The target is the reverse transcriptase zinc-binding domain-containing protein from Paniceae, possibly one domain of it: MNLPSYHCVLCVQQEEETIQHLFFECPFSQACWIFLGIQWNLSLPPLDMVITSRENFGSTIFREIVILATWSIWCHRNSIIFDNKNLSFMAWRASFVREMDLVTLRAKPVVKEQINSFFE
The starting binder is a nanobody of 118 residues, numbered here sequentially along the chain: QVQLQESGGGLVQPGGSLRLSCIASGRTSIITGMGWFRQVPGKERTFVSGIAWNGDNTYYVNSVKGRFTISRDRAKNTVYLQMNSLKPEDTAVYYCAAASLRRLALYWGQGTQVTVSS

In silico complex, binder last:
Amino acid sequence: MNLPSYHCVLCVQQEEETIQHLFFECPFSQACWIFLGIQWNLSLPPLDMVITSRENFGSTIFREIVILATWSIWCHRNSIIFDNKNLSFMAWRASFVREMDLVTLRAKPVVKEQINSFFE
Amino acid sequence: QVQLQESGGGLVQPGGSLRLSCIASGRTSIITGMGWFRQVPGKERTFVSGIAWNGDNTYYVNSVKGRFTISRDRAKNTVYLQMNSLKPEDTAVYYCAAASLRRLALYWGQGTQVTVSS
Repeated sequence: MNLPSYHCVLCVQQEEETIQHLFFECPFSQACWIFLGIQWNLSLPPLDMVITSRENFGSTIFREIVILATWSIWCHRNSIIFDNKNLSFMAWRASFVREMDLVTLRAKPVVKEQINSFFE
Repeated sequence: QVQLQESGGGLVQPGGSLRLSCIASGRTSIITGMGWFRQVPGKERTFVSGIAWNGDNTYYVNSVKGRFTISRDRAKNTVYLQMNSLKPEDTAVYYCAAASLRRLALYWGQGTQVTVSS
């Protein structure tokens, strides 16, 4: 008996949607990470994976970048499911840039300077 | 600030091979990742393969895994895509892309046509 399954809408190969697939294994999401300069060692336990990637990335704003990038992946997934949008790397990237700008506008002065300096 | 120049496209029969090259010039020190996208008429560019500029991580869409290999030569600021066992569905314009965290810029080459036809 085949149970109902939830396929990843970001995945050309119709892989099952899990948190692991959606954010890390899906080729769409891998493109997002490569083009942010972020590398995940998926063989590590989750906490160690994050620590290692943060160390390799070497920026004080790694957490902000990862949170907003993953949020933007999720929003793009939802736009496809609920708003009839098409899969688009450029739409995801525009959304990520927009969210980074909003976070920067609301950040305290020290954090705002760290964000602005990093992207300059 | 970064210019990309692709080469290596062409016409090939199914099962054949091509090797695409992309040379980066200008302010290449800001590049964090490079890769290849492809586009068929009437659709957006879709990701094919990527490589981290620092480190050895490579990624491929499932439809090309085992057939395509991305590599780079940092001394020449060049990324390559070796395309083997080509299929008609691989027909597209292939674009090289480079990303920088500076202003979150995304740079594109001019594109090179790959046509797989008998």

Every structure and every verdict on binding below is computed; none has been measured in a laboratory.

The modelled site on the target is largely greasy and aromatic. Helical residues W33, I34, F35 and L36 form one patch, with F57, I65, F89, M90, F96, V97 and F118 nearby. Polar or charged groups sit around it: Q13, Q30, Q39, S88, R93 and E120. Three binder regions matter. CDR3 supplies most of the contacts: A99 and L106 lie against target F35, L101 sits among L36, F57, F118 and F119, and the backbones of L104 and A105 hydrogen-bond to R93. CDR2 covers the edge near target Q30, I34 and Q39, while framework residues F37, E44 and F47 add support. CDR1 lies close by, above I34 and F35.

## Y59F with A99L

If we introduce Y59F and A99L, what we will see is, by prediction, looser binding. The incumbent remains the starting design. Y59, in CDR2, rests against target Q30 and I34; F59 keeps both and adds P27. A99, in CDR3, touches F35; L99 reaches L36 as well. Elsewhere, however, binder R102 loses its hold on target E120, and R103 loses a backbone pairing with F119. Perhaps the larger residue at 99 disturbs its CDR3 neighbours, but the paired substitutions cannot be separated.

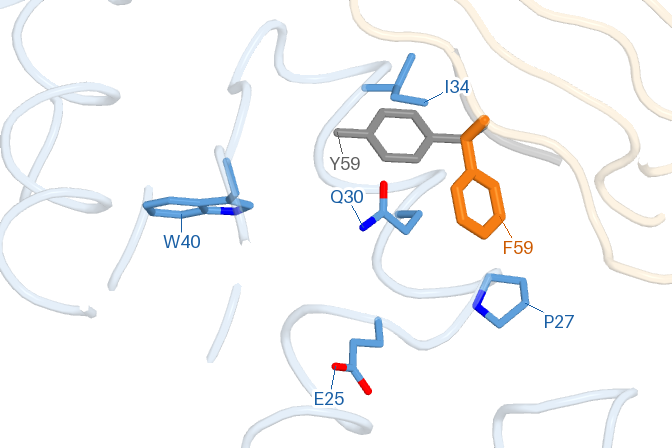
Close-up of Y59F, with the old side chain gray, the new one orange and target residues E25, P27, Q30, I34 and W40 blue. In every panel, a dashed line is a polar contact in that particular model; only those that persist from model to model count as bonds in the text.

## A52Y

If A52Y is made, the binder is predicted to bind the target better, and this mutant becomes the incumbent. In CDR2, A52 offers only a methyl group, which meets target Q39. Y52 spreads over W33, I34, G37, I38 and Q39, and its side chain hydrogen-bonds to the backbone of I38. The cost is a backbone hydrogen bond from binder N54 to Q39. The likely reason for the gain is that a large aromatic ring covers the greasy patch while its hydroxyl satisfies a polar group beside it.

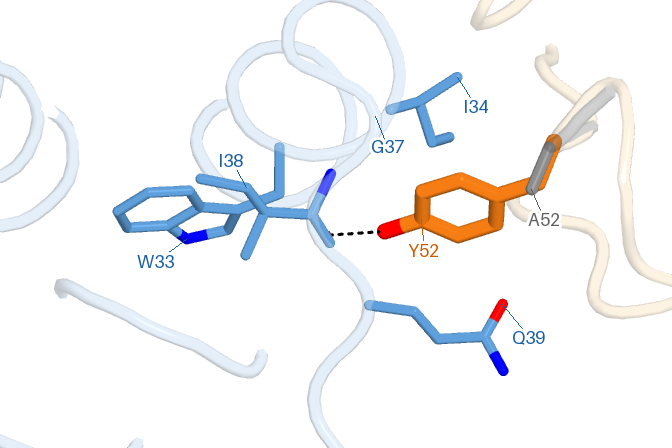
Close-up of A52Y with target residues W33, I34, G37, I38 and Q39.

## M34I with Y52D

Summary for M34I and Y52D: a predicted setback, so the incumbent keeps M34 and Y52. Residue 34, in CDR1, makes only loose contact with the target before and after. At 52 the change is plain: D52 retains Q39 but gives up W33, I34, G37 and I38, along with the hydrogen bond to the I38 backbone. A short, negatively charged side chain is probably a poor match for tryptophan and isoleucine, though the pairing leaves M34I's share unknown.

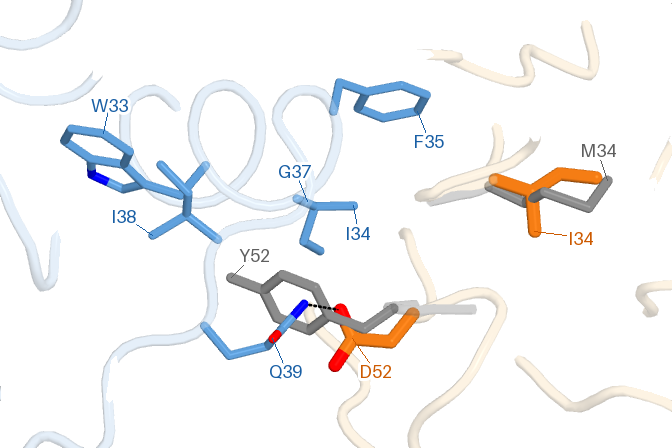
Close-up of Y52D and M34I with target residues W33, I34, F35, G37, I38 and Q39.

## Y52G

Tagged Y52G, the binder is now predicted to bind the target less readily, and the incumbent stands. This substitution is made alone, so the result belongs to position 52. Glycine has no side chain: the contacts with W33, G37, I38 and Q39 vanish, as does the hydrogen bond to I38, leaving a faint touch on I34. The inference is direct: the tyrosine side chain itself contributes to the predicted binding.

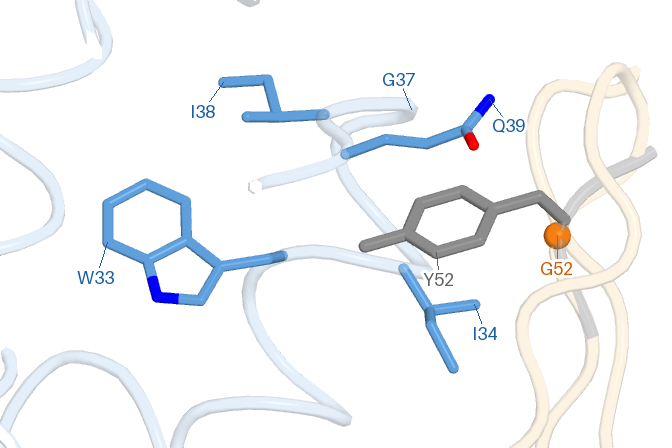
Close-up of Y52G with target residues W33, I34, G37, I38 and Q39.

## A99I

A99I is likely, relative to the incumbent, to be strongly detrimental to binding the target, and it is not carried forward. A99 is a small CDR3 residue set against target F35. With isoleucine there, the model no longer settles on a trustworthy placement, so no new contacts can be read. Isoleucine is as greasy as the site would seem to like, which suggests that size, not polarity, is the difficulty. That remains an inference.

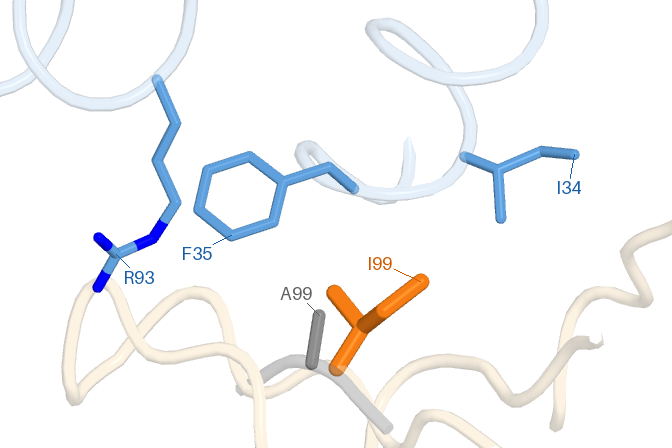
Close-up of A99I with target residues I34, F35 and R93.

## Y52F with L101F

Carrying Y52F and L101F, the binder is, in relation to the incumbent, predicted to be impaired in binding; neither substitution is kept. F52 holds every packing contact of Y52, from W33 to Q39, but without a hydroxyl it cannot make the hydrogen bond to the I38 backbone. In CDR3, L101 touches L36, F57, F118 and F119, whereas F101 here keeps only F118. Either loss could matter, and this mutant does not tell them apart.

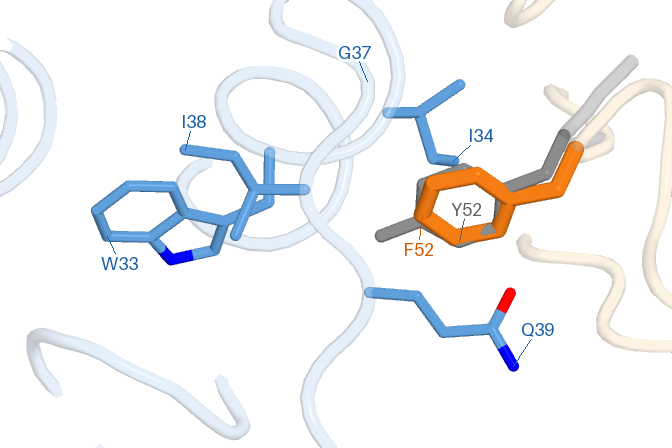
Close-up of Y52F with target residues W33, I34, G37, I38 and Q39.

## Y59N

If we introduce Y59N, what we will see is, by prediction, steady binding; the incumbent nevertheless keeps Y59. The tyrosine lies against target Q30 and I34. Asparagine gives up I34 but gains P27, and its side chain hydrogen-bonds to the P27 backbone. A polar contact seems to make up for the lost aromatic surface, which would suit a position at the more polar edge of the site.

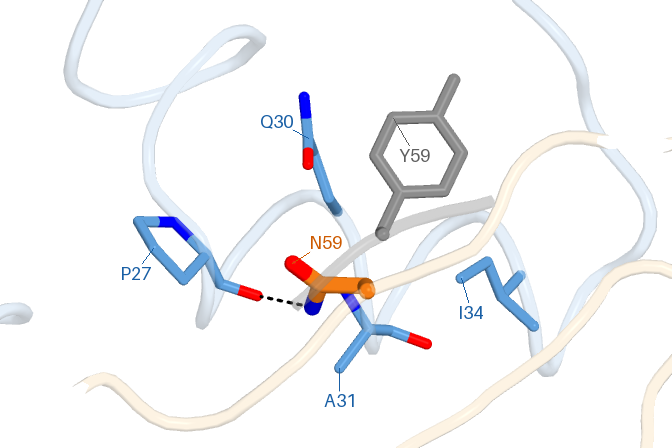
Close-up of Y59N with target residues P27, Q30, A31 and I34.

## Y52E with R103G

If Y52E and R103G are made, the binder is predicted to bind the target worse, and the incumbent is unchanged. E52 touches only Q39, losing the rest of the tyrosine's footprint and its hydrogen bond. In CDR3, R103 pairs backbone to backbone with target F119; G103 has no lasting contact. Binder L106 gains F89, evidently too little to compensate. A negative charge is again probably ill placed beside W33 and I34, although R103G may share the blame.

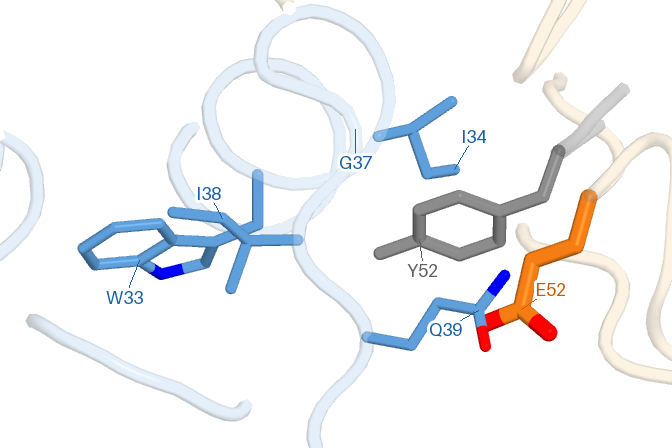
Close-up of Y52E with target residues W33, I34, G37, I38 and Q39.

## G50E with Y52F

Summary for G50E and Y52F: a large predicted setback, and the incumbent stays. G50 sits at the start of CDR2, in slight contact with target I34. The model gives no dependable placement for this mutant, so contacts at neither position can be compared. Introducing a long, charged side chain where there was none, next to a greasy residue, is a plausible cause, but the pair does not prove it.

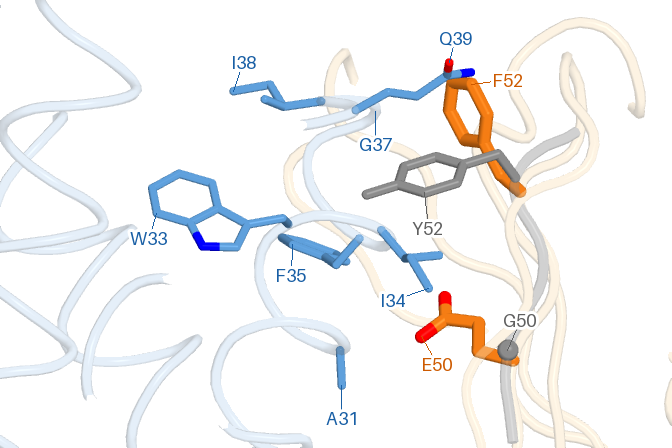
Close-up of Y52F and G50E with target residues A31, W33, I34, F35, G37, I38 and Q39.

## T32N with M34I

Tagged T32N and M34I, the binder is now predicted to bind the target more readily, and both substitutions enter the incumbent. In CDR1, T32 only grazes I34, F35, L36 and G37; N32 sits firmly against L36 and G37. Residue 34 remains in loose contact with I34 and F35. Further off, binder R27 forms a salt bridge with target E120 and L101 gains I65 and F96, while L101 loses L36, R102 its hydrogen bond to the E120 backbone, and R103 its pairing with F119. The firmer contact at 32 may help, but the two substitutions are not tested apart.

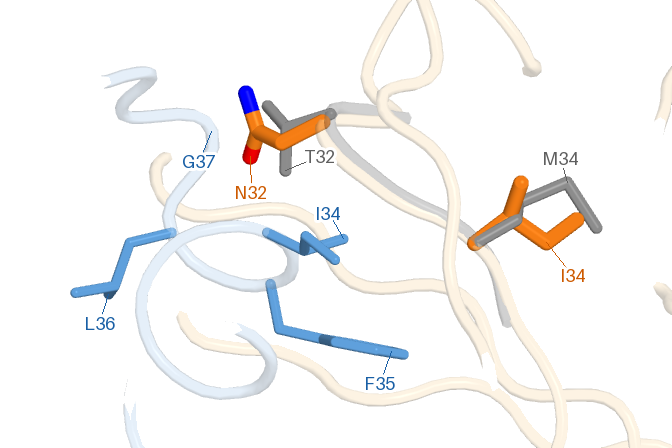
Close-up of T32N and M34I with target residues I34, F35, L36 and G37.

## I51R

I51R is likely, relative to the incumbent, to be neutral for binding the target, and it is not adopted. I51, in CDR2, has only slight contact with target I34, and so does R51. Binder N32 loses L36 and N57 loses a hydrogen bond to Q39, yet the prediction hardly moves. Position 51 probably lies too far to the side for its chemistry to count for much.

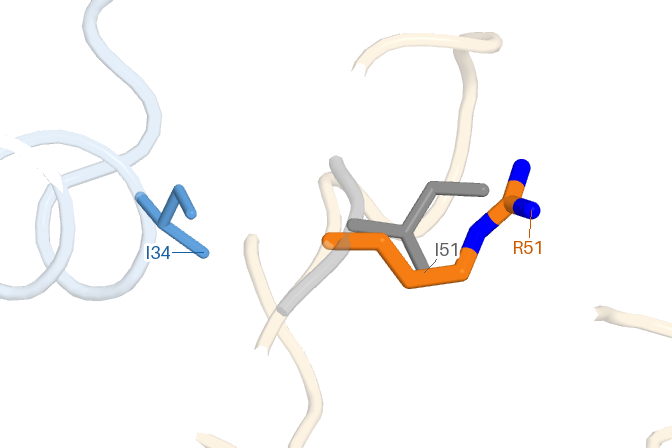
Close-up of I51R with target residue I34.

## Y59K with L101F

Carrying Y59K and L101F, the binder is, in relation to the incumbent, predicted to be improved in binding, and both substitutions are carried forward. K59 keeps the tyrosine's contacts with Q30 and I34. F101 keeps L101's neighbours F57, I65, F96, F118 and F119 and adds L36. Binder E44 gains S88, while the R27 salt bridge and the N32 contact with L36 are lost. An aromatic ring among so many aromatic neighbours is a reasonable explanation, but Y59K may contribute too.

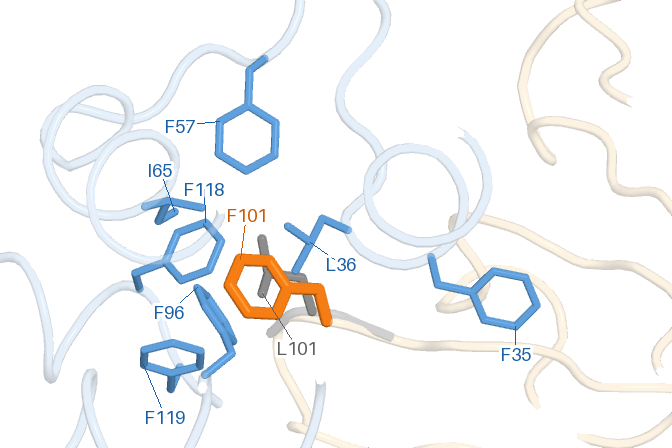
Close-up of L101F with target residues F35, L36, F57, I65, F96, F118 and F119.

## Y52F with L104I

If we introduce Y52F and L104I, what we will see is, by prediction, much looser binding; the incumbent holds. F52 again keeps the packing and loses the hydrogen bond to I38. I104 keeps its backbone hydrogen bond to target R93 and its contact with F119, and gains V97. Nearby, F101 loses I65 and F119, and R103 loses a salt bridge with E120. These losses fit the direction of the result, but not which substitution causes it.

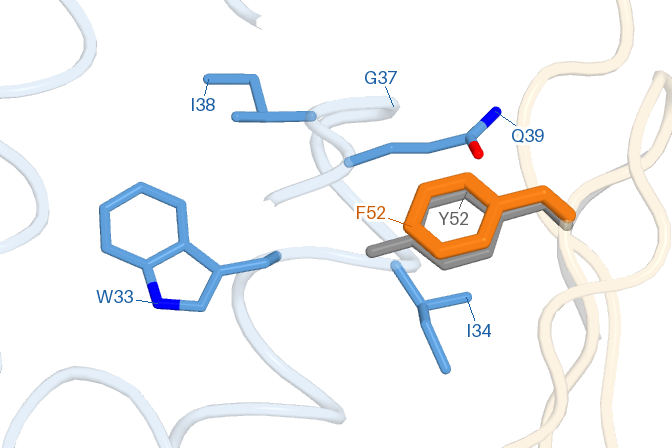
Close-up of Y52F with target residues W33, I34, G37, I38 and Q39.

## Y52S with K59Y

If Y52S and K59Y are made, the binder is predicted to bind the target much worse, and the incumbent is retained. Y59 makes the same contacts as K59, with Q30 and I34. S52 keeps only Q39, and binder E44 loses S88. Serine has a hydroxyl but little bulk, so it probably cannot cover W33 and I34; the contacts point to position 52 without isolating it.

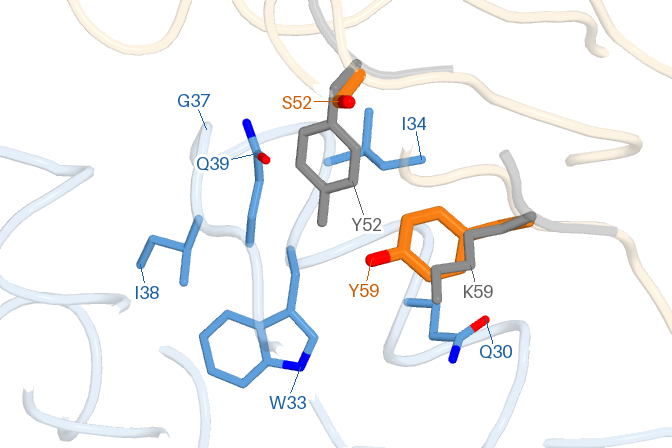
Close-up of Y52S and K59Y with target residues Q30, W33, I34, G37, I38 and Q39.

## G35D with Y52E

Summary for G35D and Y52E: a large predicted setback, with the incumbent unchanged. G35, in CDR1, lies in light contact with target F35. The mutant has no reliable modelled placement, so its contacts cannot be read. Two added negative charges facing a greasy surface are a likely burden, though their shares are unknown.

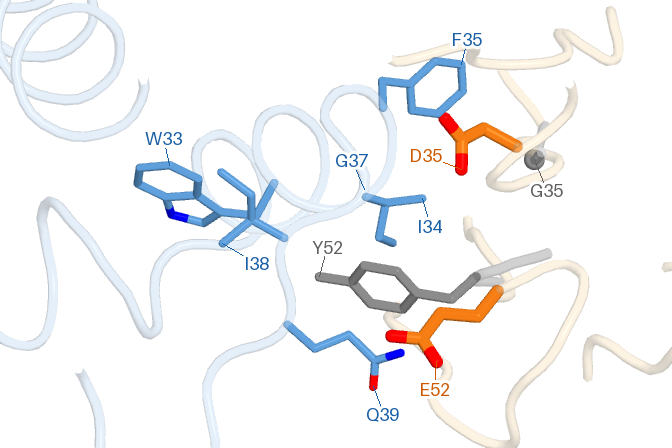
Close-up of Y52E and G35D, the variant laid onto the earlier design's pose, with target residues W33, I34, F35, G37, I38 and Q39.

## A97F with L104W

Tagged A97F and L104W, the binder is now predicted to bind the target as before, and the incumbent is kept. In CDR3, F97 exchanges A97's contact with F35 for one with I34. W104 keeps the backbone hydrogen bond to R93 and the contact with F119, adding F96, V97 and M100. Binder F47 gains P27 and I34, but F37 loses F35. More contact does not bring a better prediction here, and the contacts do not show why.

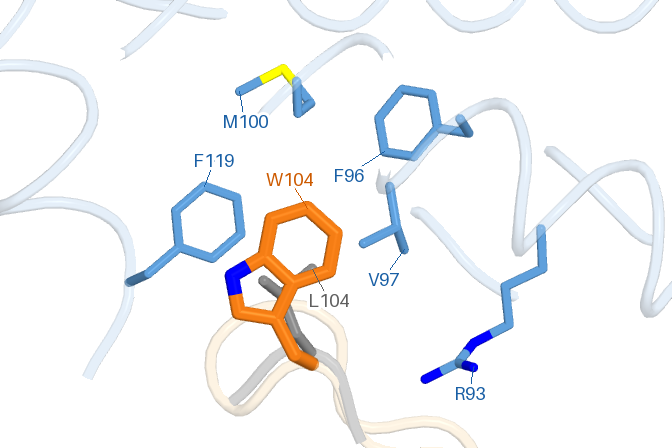
Close-up of L104W with target residues R93, F96, V97, M100 and F119.

## The final design

The last incumbent, carrying T32N, M34I, A52Y, Y59K and L101F, is the best of the series, and is predicted to bind far better than the starting design: QVQLQESGGGLVQPGGSLRLSCIASGRTSIINGIGWFRQVPGKERTFVSGIYWNGDNTKYVNSVKGRFTISRDRAKNTVYLQMNSLKPEDTAVYYCAAASFRRLALYWGQGTQVTVSS

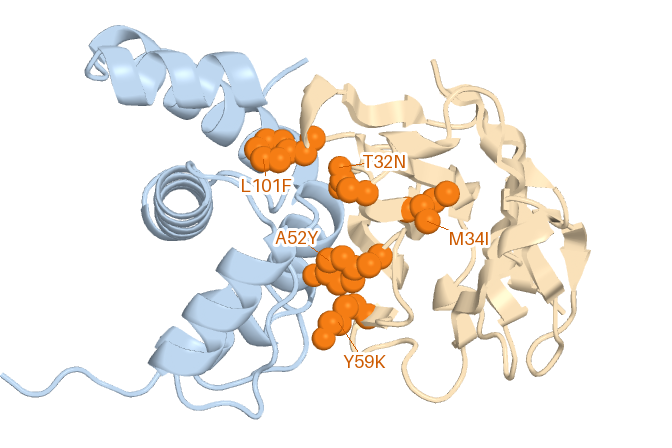
The whole final complex, with the target pale blue, the binder pale orange and the side chains that differ from the start shown as orange spheres.

## What this target wants from a binder

The predictions favor a broad aromatic side chain with a hydroxyl at binder position 52, over W33, I34, G37 and I38. Tyrosine outranks alanine and glycine in single substitutions. Aspartate, glutamate, serine and phenylalanine fare worse too, but always in company, so the value of the hydroxyl is likely, not proven.

Position 99, facing F35, calls for a small residue: isoleucine alone is strongly disfavored, and leucine falls short in a pair. Position 101 can use a large greasy side chain among L36, F57, I65, F96, F118 and F119. Phenylalanine there belongs to one better mutant and one worse, so its benefit depends on context or companions.

Asparagine at 32, beside G37, is favored together with isoleucine at 34. Position 59 is forgiving, with tyrosine and asparagine ranking alike and lysine accepted in the best design. Position 51 also tolerates change. At 104, the backbone bond to R93 survives both substitutions tried, and neither improves on leucine. Arginines at 102 and 103 suit the acidic E120, though their contacts shift between models.

What to avoid, on these predictions, is bulk at 99 and acidic side chains facing the greasy patch at 52. Acids at 35 and 50 also look risky, although each was tried only alongside a change at 52.